The target is a bacterial ASCH domain-containing protein with this sequence: MLIRKPVLEKIVAGEVTLAFRRWKRPTVRSGGRLRTAVGELAIHDVSIVAPESLTADDARAAGHASLDALRKELAGEGEIYRISLSYAGADGRAALREETEFDEAQLATLHGKLRRIDERLERPGWTRNTLRLIGENPGRRAQELADLLGMEKAAFKTEVRRLKELGLTESLETGYRLSPRGWKVLEGA

The starting design is a 67-residue minibinder: DLLDKVKDYLDDDYFGKVRFPDGEKPGKSLYVTFDPKRDAFSVETSKGDYYIIDEDELLEFAKELAQ

This is the structural model for those sequences.
Amino acid sequence: MLIRKPVLEKIVAGEVTLAFRRWKRPTVRSGGRLRTAVGELAIHDVSIVAPESLTADDARAAGHASLDALRKELAGEGEIYRISLSYAGADGRAALREETEFDEAQLATLHGKLRRIDERLERPGWTRNTLRLIGENPGRRAQELADLLGMEKAAFKTEVRRLKELGLTESLETGYRLSPRGWKVLEGA
Amino acid sequence: DLLDKVKDYLDDDYFGKVRFPDGEKPGKSLYVTFDPKRDAFSVETSKGDYYIIDEDELLEFAKELAQ
Repeated sequence: MLIRKPVLEKIVAGEVTLAFRRWKRPTVRSGGRLRTAVGELAIHDVSIVAPESLTADDARAAGHASLDALRKELAGEGEIYRISLSYAGADGRAALREETEFDEAQLATLHGKLRRIDERLERPGWTRNTLRLIGENPGRRAQELADLLGMEKAAFKTEVRRLKELGLTESLETGYRLSPRGWKVLEGA
Repeated sequence: DLLDKVKDYLDDDYFGKVRFPDGEKPGKSLYVTFDPKRDAFSVETSKGDYYIIDEDELLEFAKELAQ
């Protein structure tokens, strides 16, 4: 779901609380989050609405000048989706990368997530071996890292993205590096 | 097409600054820059629209433009 920057600024200000899209299938869901240039948005509700149910208040809440402007933007085929949303704060992934103080329960939870990745891949120790490899070889090409681990590059990049979502790795223009959080996990703390 | 070019870029070993054609319109361009500090791509259209989006959103952006 793409949102223009002037509209994002209005969402942060609380002036815009709705979005309308004509889609064949939605790209967001109720209770979801959307990362944007201004931070995270909370998606509260995604529902199909009839075109005749749209109001001038809907258009205003979605940042349109008029109901006619909203209707022009919704021309085409597919269902009309009404998305209720609000600003939910700064993107938490940057802060997560810097989080290095773990109690035993937090560390056990994180190790449990890594173990489940290894189990799904049927590759014992893959997450730890990959973190070590990235830490020892910052900026090394993804193809070379994948070859060293005996994986296809696309599959390797997909699984490294899971480590990135846990705040353990960072993408570079070429290859990866460990975050401070990734180094702490690798040290066994 | 645009979707295939974006897929090749994302599958490459290097996230350099690149220019893509803007969908099906001749002379239109998308300018893409990777920002490692944000873990995100800056995307600017020839119309002056500006986005900061992640890898998955860049792929979805290309799909939406191909529609």

The site takes in the target's N-terminal stretch from M1 to L8, a patch from R35 to V38, R141 and A142, a run of basic helical residues (K153, K157, R161 and K164), and the segment from S171 to G175. Every structure and binding outcome here is computed, and nothing has been measured. Each variant is compared with the working design, the best so far. At first this is the starting design, which has no reliably predicted position on the target.

L10E in the binder's first helix and F34Y in its second strand are together predicted to be harmful. Both make a hydrophobic position more polar, but without a dependable pose, no contact explains the result.

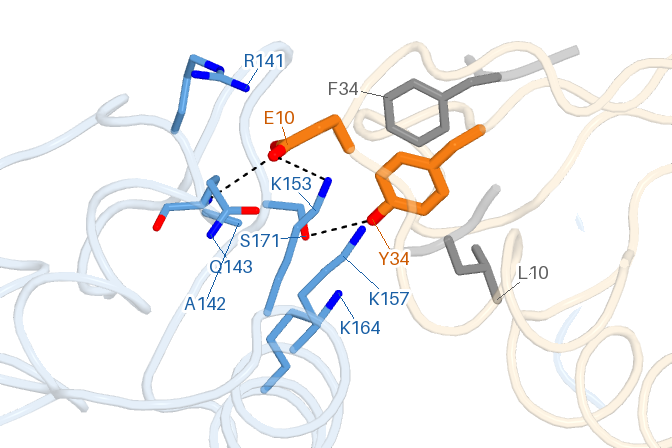
L10E and F34Y near target K153, K157 and S171, with the old binder laid onto the new pose, old side chains in gray, new ones in orange and target residues in blue. Here and below, any dashes link polar atoms that lie close in one sampled model; the description keeps to bonds found in a majority of the models.

With D39W in the third strand and E64H in the second helix, computed binding goes down. Two acids give way to rings, and the binder's placement stays uncertain.

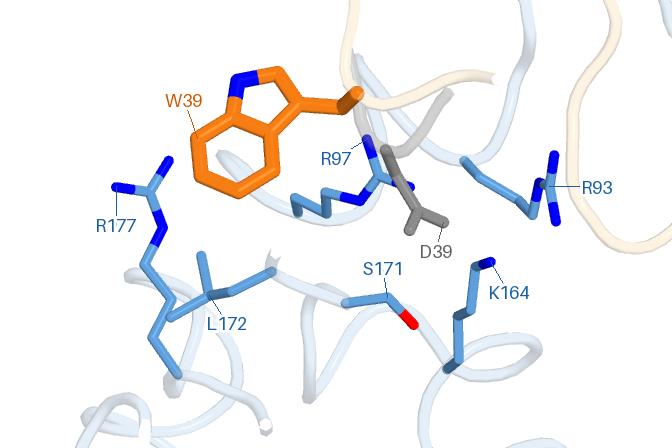
D39W with target R93, R97 and K164.

A variant carrying the loop substitutions D12W and D13W, plus E57M in the second helix, is predicted to bind more weakly. Removing three negative charges may suit a basic site poorly, though no trustworthy contacts confirm this.

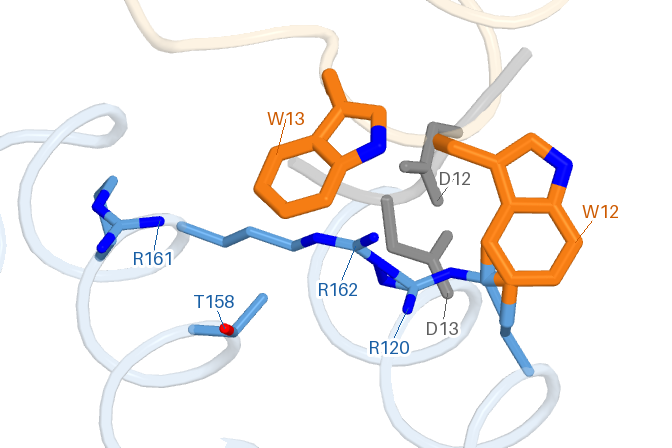
D12W and D13W near target T158, R161 and R162, with the old binder laid onto the new pose.

Combining L10F and F34Y with D56T in the second helix lowers computed binding. The pose is still unresolved, so the cause is unknown.

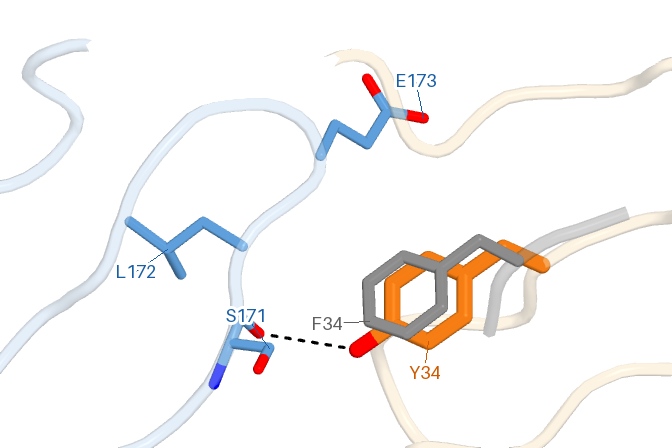
F34Y with target S171, L172 and E173.

D39E and E57Q are predicted to be harmless, leaving computed binding about the same. One lengthens an acid and the other neutralizes one, without settling the pose. The working design is unchanged.

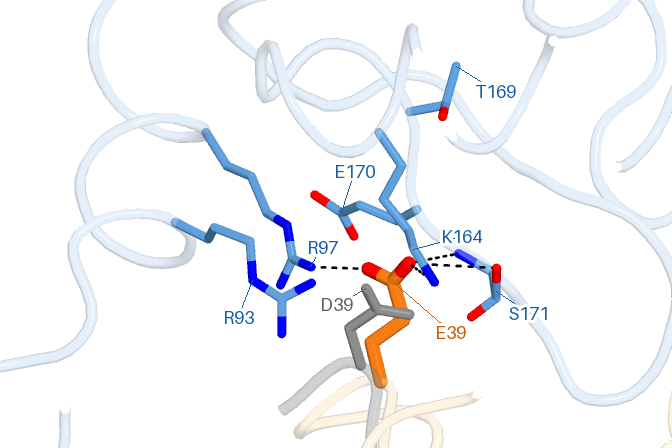
D39E with target R97, K164 and S171.

Computed binding falls with F34M, D54E and E55L. These remove an aromatic ring, lengthen a loop acid and take a charge from the second helix, but the placement is too uncertain to interpret.

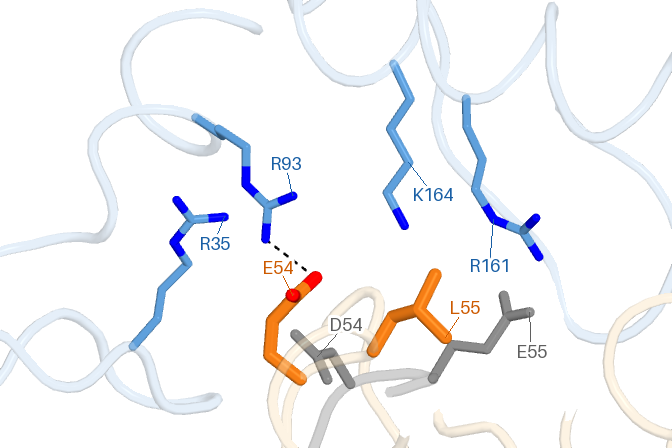
D54E and E55L with target R35, R93 and R161.

L10D and D11N, neighbors in the first helix, are predicted to be harmful. They shift a charge by one position and sacrifice a leucine, again with no reliable contacts to examine.

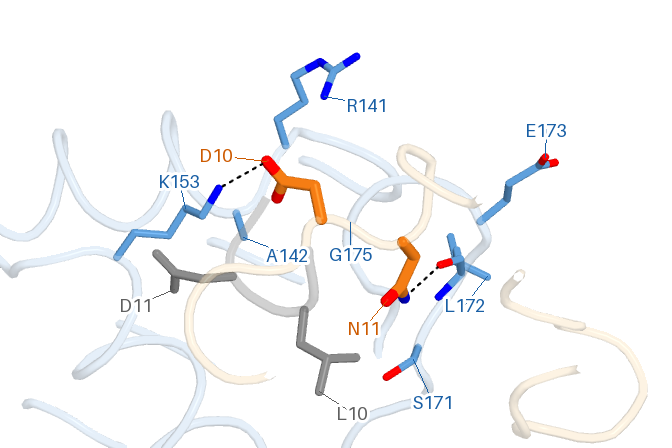
L10D and D11N near target R141, K153 and E173, with the old binder laid onto the new pose.

With S42D in the third strand and Y50L in the fourth, computed binding goes up. A credible pose emerges, in which binder D42 forms a salt bridge with target K5 and the backbone of binder L50 hydrogen bonds to that lysine's backbone. The acid complements the lysine's charge, and the smaller leucine may let the main chains approach, although neither substitution is tested alone. This becomes the working design.

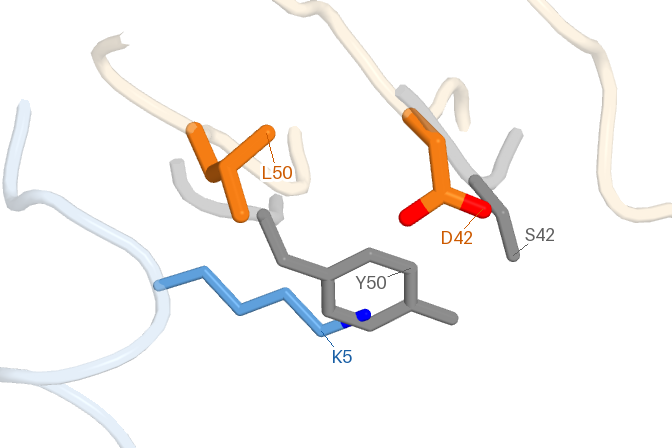
S42D and Y50L with target K5.

Adding L10F, D13V and E57Q makes the modelled interface deteriorate. In the working design, binder D13 forms salt bridges with target R141 and K153, the backbone of L10 bonds to target K157, and E57 rests against target L2. Valine cannot make those salt bridges, which may help explain why the pose becomes uncertain.

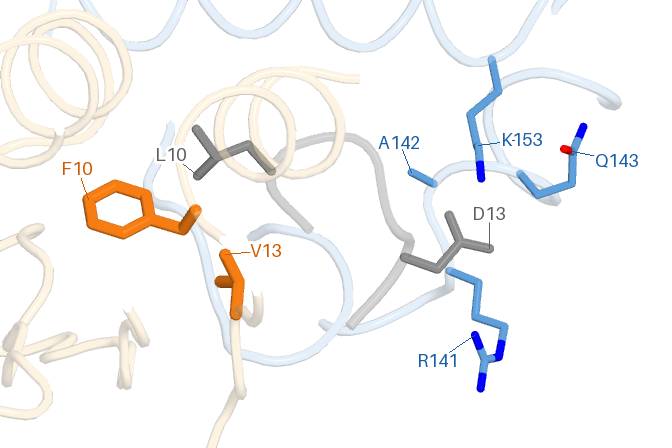
L10F and D13V near target R141, Q143 and K153, with the variant laid onto the earlier pose.

The loop substitution F15I, paired with the reversion L50Y, is predicted to be very harmful. Binder F15 and L50 make backbone hydrogen bonds to target E173 and K5 respectively, whereas the variant has no settled placement. Side-chain shape may matter even where the main chain makes the contact.

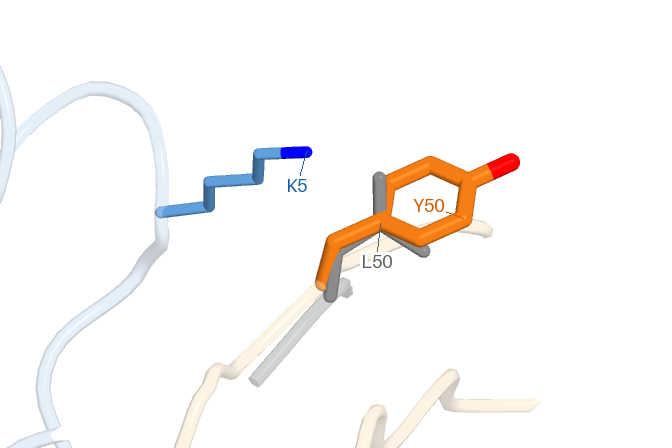
L50Y with target K5.

Computed binding drops sharply with F34I, the loop substitution K37H and I52L in the fourth strand. Beforehand, binder F34 lies against target S171, L172 and E173, I52 meets target K5 and A37, and K37 only grazes target R97. Afterward the pose is unreliable, perhaps because isoleucine cannot replace the broad ring at 34.

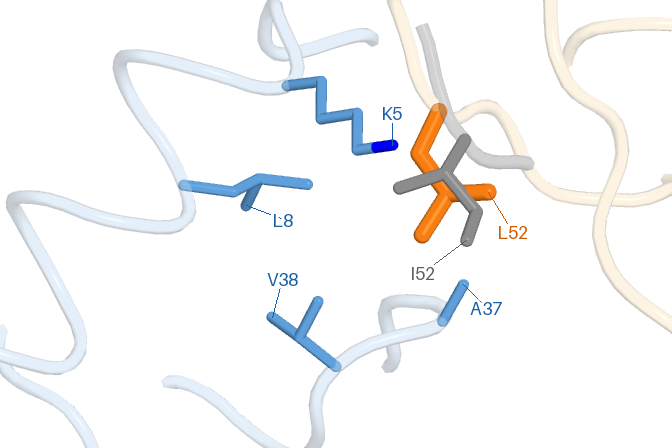
I52L near target K5, L8, A37 and V38, with the variant laid onto the earlier pose.

I53L and D54T, where the fourth strand runs into a loop, raise computed binding greatly. Position 53 stays in marginal contact with target L2 and A37. Position 54 trades a salt bridge with target R93 for packing against target A37, and binder E60 gains contact with target L2. Threonine's methyl group plausibly suits the small nonpolar alanine, so giving up a salt bridge need not be costly. Both substitutions enter the working design.

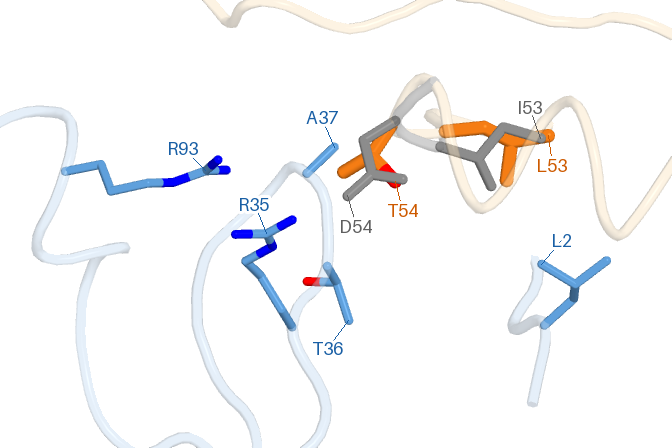
I53L and D54T with target L2, A37 and R93.

The variant with F15L and D39V is predicted to bind more weakly. Position 15 keeps its backbone bond to target E173, but position 39 loses its packing and salt bridge with target K164 and merely brushes target S171. The missing charge pair is the likelier cause.

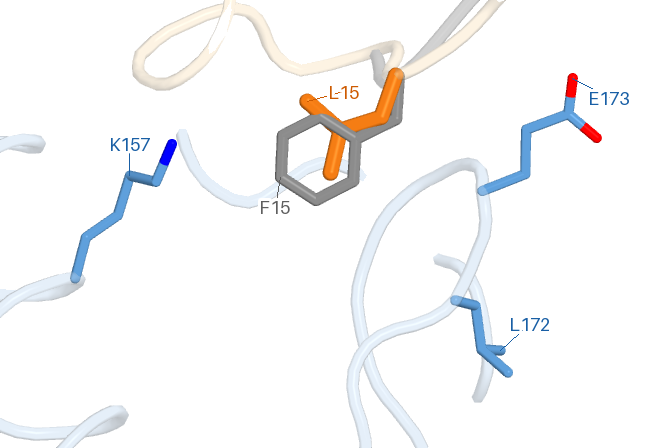
F15L with target K157, L172 and E173.

When F15I joins Y51W and I52L, both in the fourth strand, the modelled interface improves. The larger ring of binder W51 reaches target L2 as well as I3 and R4, while binder L52 preserves the packing on target K5 and A37. The loop also rearranges: the backbone bond to target E173 passes from binder position 15 to Y14, and binder D13 leaves target R141 for T174 and G175. Binder L10 loses its bond to target K157.

All three substitutions join the working design, and their contributions cannot be separated. Since F15I and I52L are tolerated here, their earlier losses may owe more to the substitutions that accompanied them.

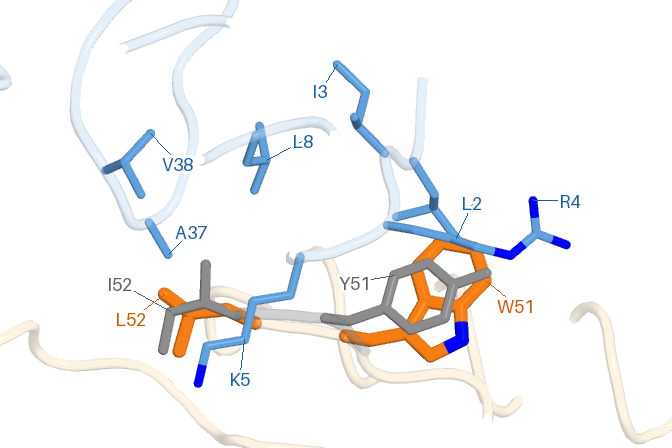
Y51W and I52L with target L2, I3, R4, K5 and A37.

F34V, E57R and E64R send computed binding far down. Both arginines lie against target L2, but binder V34 contacts target E173 in place of S171 and L172, and binder A40 loses target A37. The smaller side chain and the added positive charge near a basic site could each contribute.

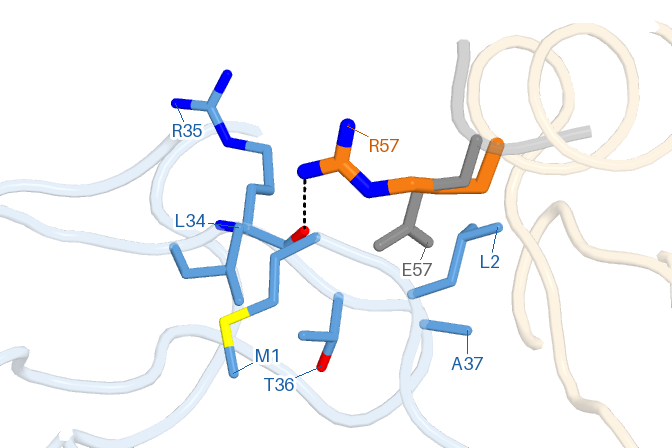
E57R with target M1, L2 and R35.

The modelled interface deteriorates badly with D39N and the second-helix substitutions E60Q and F61G. The salt bridge to target K164 becomes a hydrogen bond, and positions 60 and 61 largely let go of target L2. Binder D13 and Y14 also lose their contacts with target E173 to G175. Glycine may loosen the helix besides removing a ring.

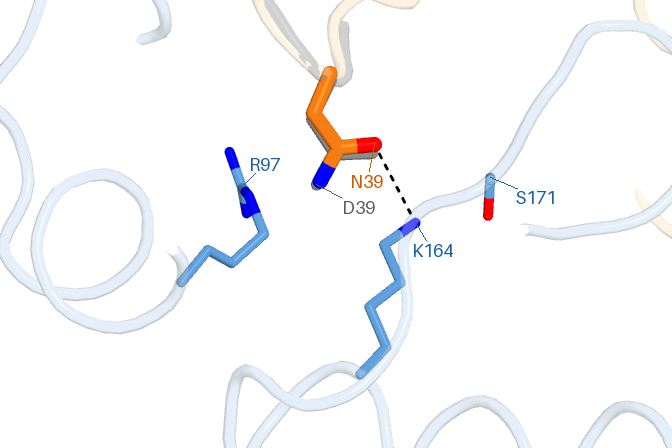
D39N with target R97, K164 and S171.

Two loop substitutions, D13L and R38Y, are predicted to weaken binding greatly. Binder D13 hydrogen bonds to the backbone of target A142 and G175, whereas leucine, lacking a polar tip, simply leans on target R141. Position 38 remains at the fringe of target A37 and V38, so the loss of the aspartate probably matters more.

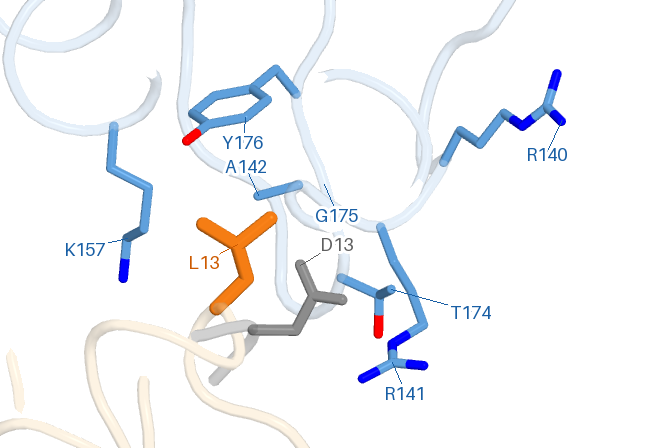
D13L with target R141, A142, T174 and G175.

The best design overall carries F15I, S42D, Y50L, Y51W, I52L, I53L and D54T. It has a confident modelled interface and is predicted to bind far more tightly than the start.

Its sequence is: DLLDKVKDYLDDDYIGKVRFPDGEKPGKSLYVTFDPKRDAFDVETSKGDLWLLTEDELLEFAKELAQ

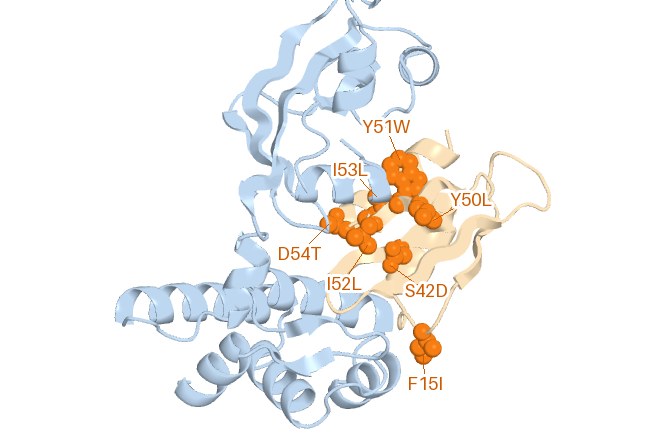
The final complex, with the target in pale blue, the binder in pale orange and side chains that differ from the start as orange spheres.

The predictions favor a binder that meets this target's positive charges with acids: D42 for target K5, D49 for target R4, D39 for target K164, D12 for target K153, and D11 and E55 for target R161. They also favor main-chain pairing, from binder L50 to target K5 and from binder Y14 to target E173, with an aspartate at 13 bonding to the target's backbone.

For packing, the favored binder has aromatic rings at 34, against target S171 and L172, and at 51 and 61, around target L2, which binder E57 and E60 also flank. Smaller side chains at 40, 52 and 54 gather around target A37. Although the evidence comes from combined substitutions, the predictions argue against hydrophobic replacements for binder D13 or D39, replacing F34, restoring tyrosine at 50, and putting arginine or glycine on the second helix's target-facing side.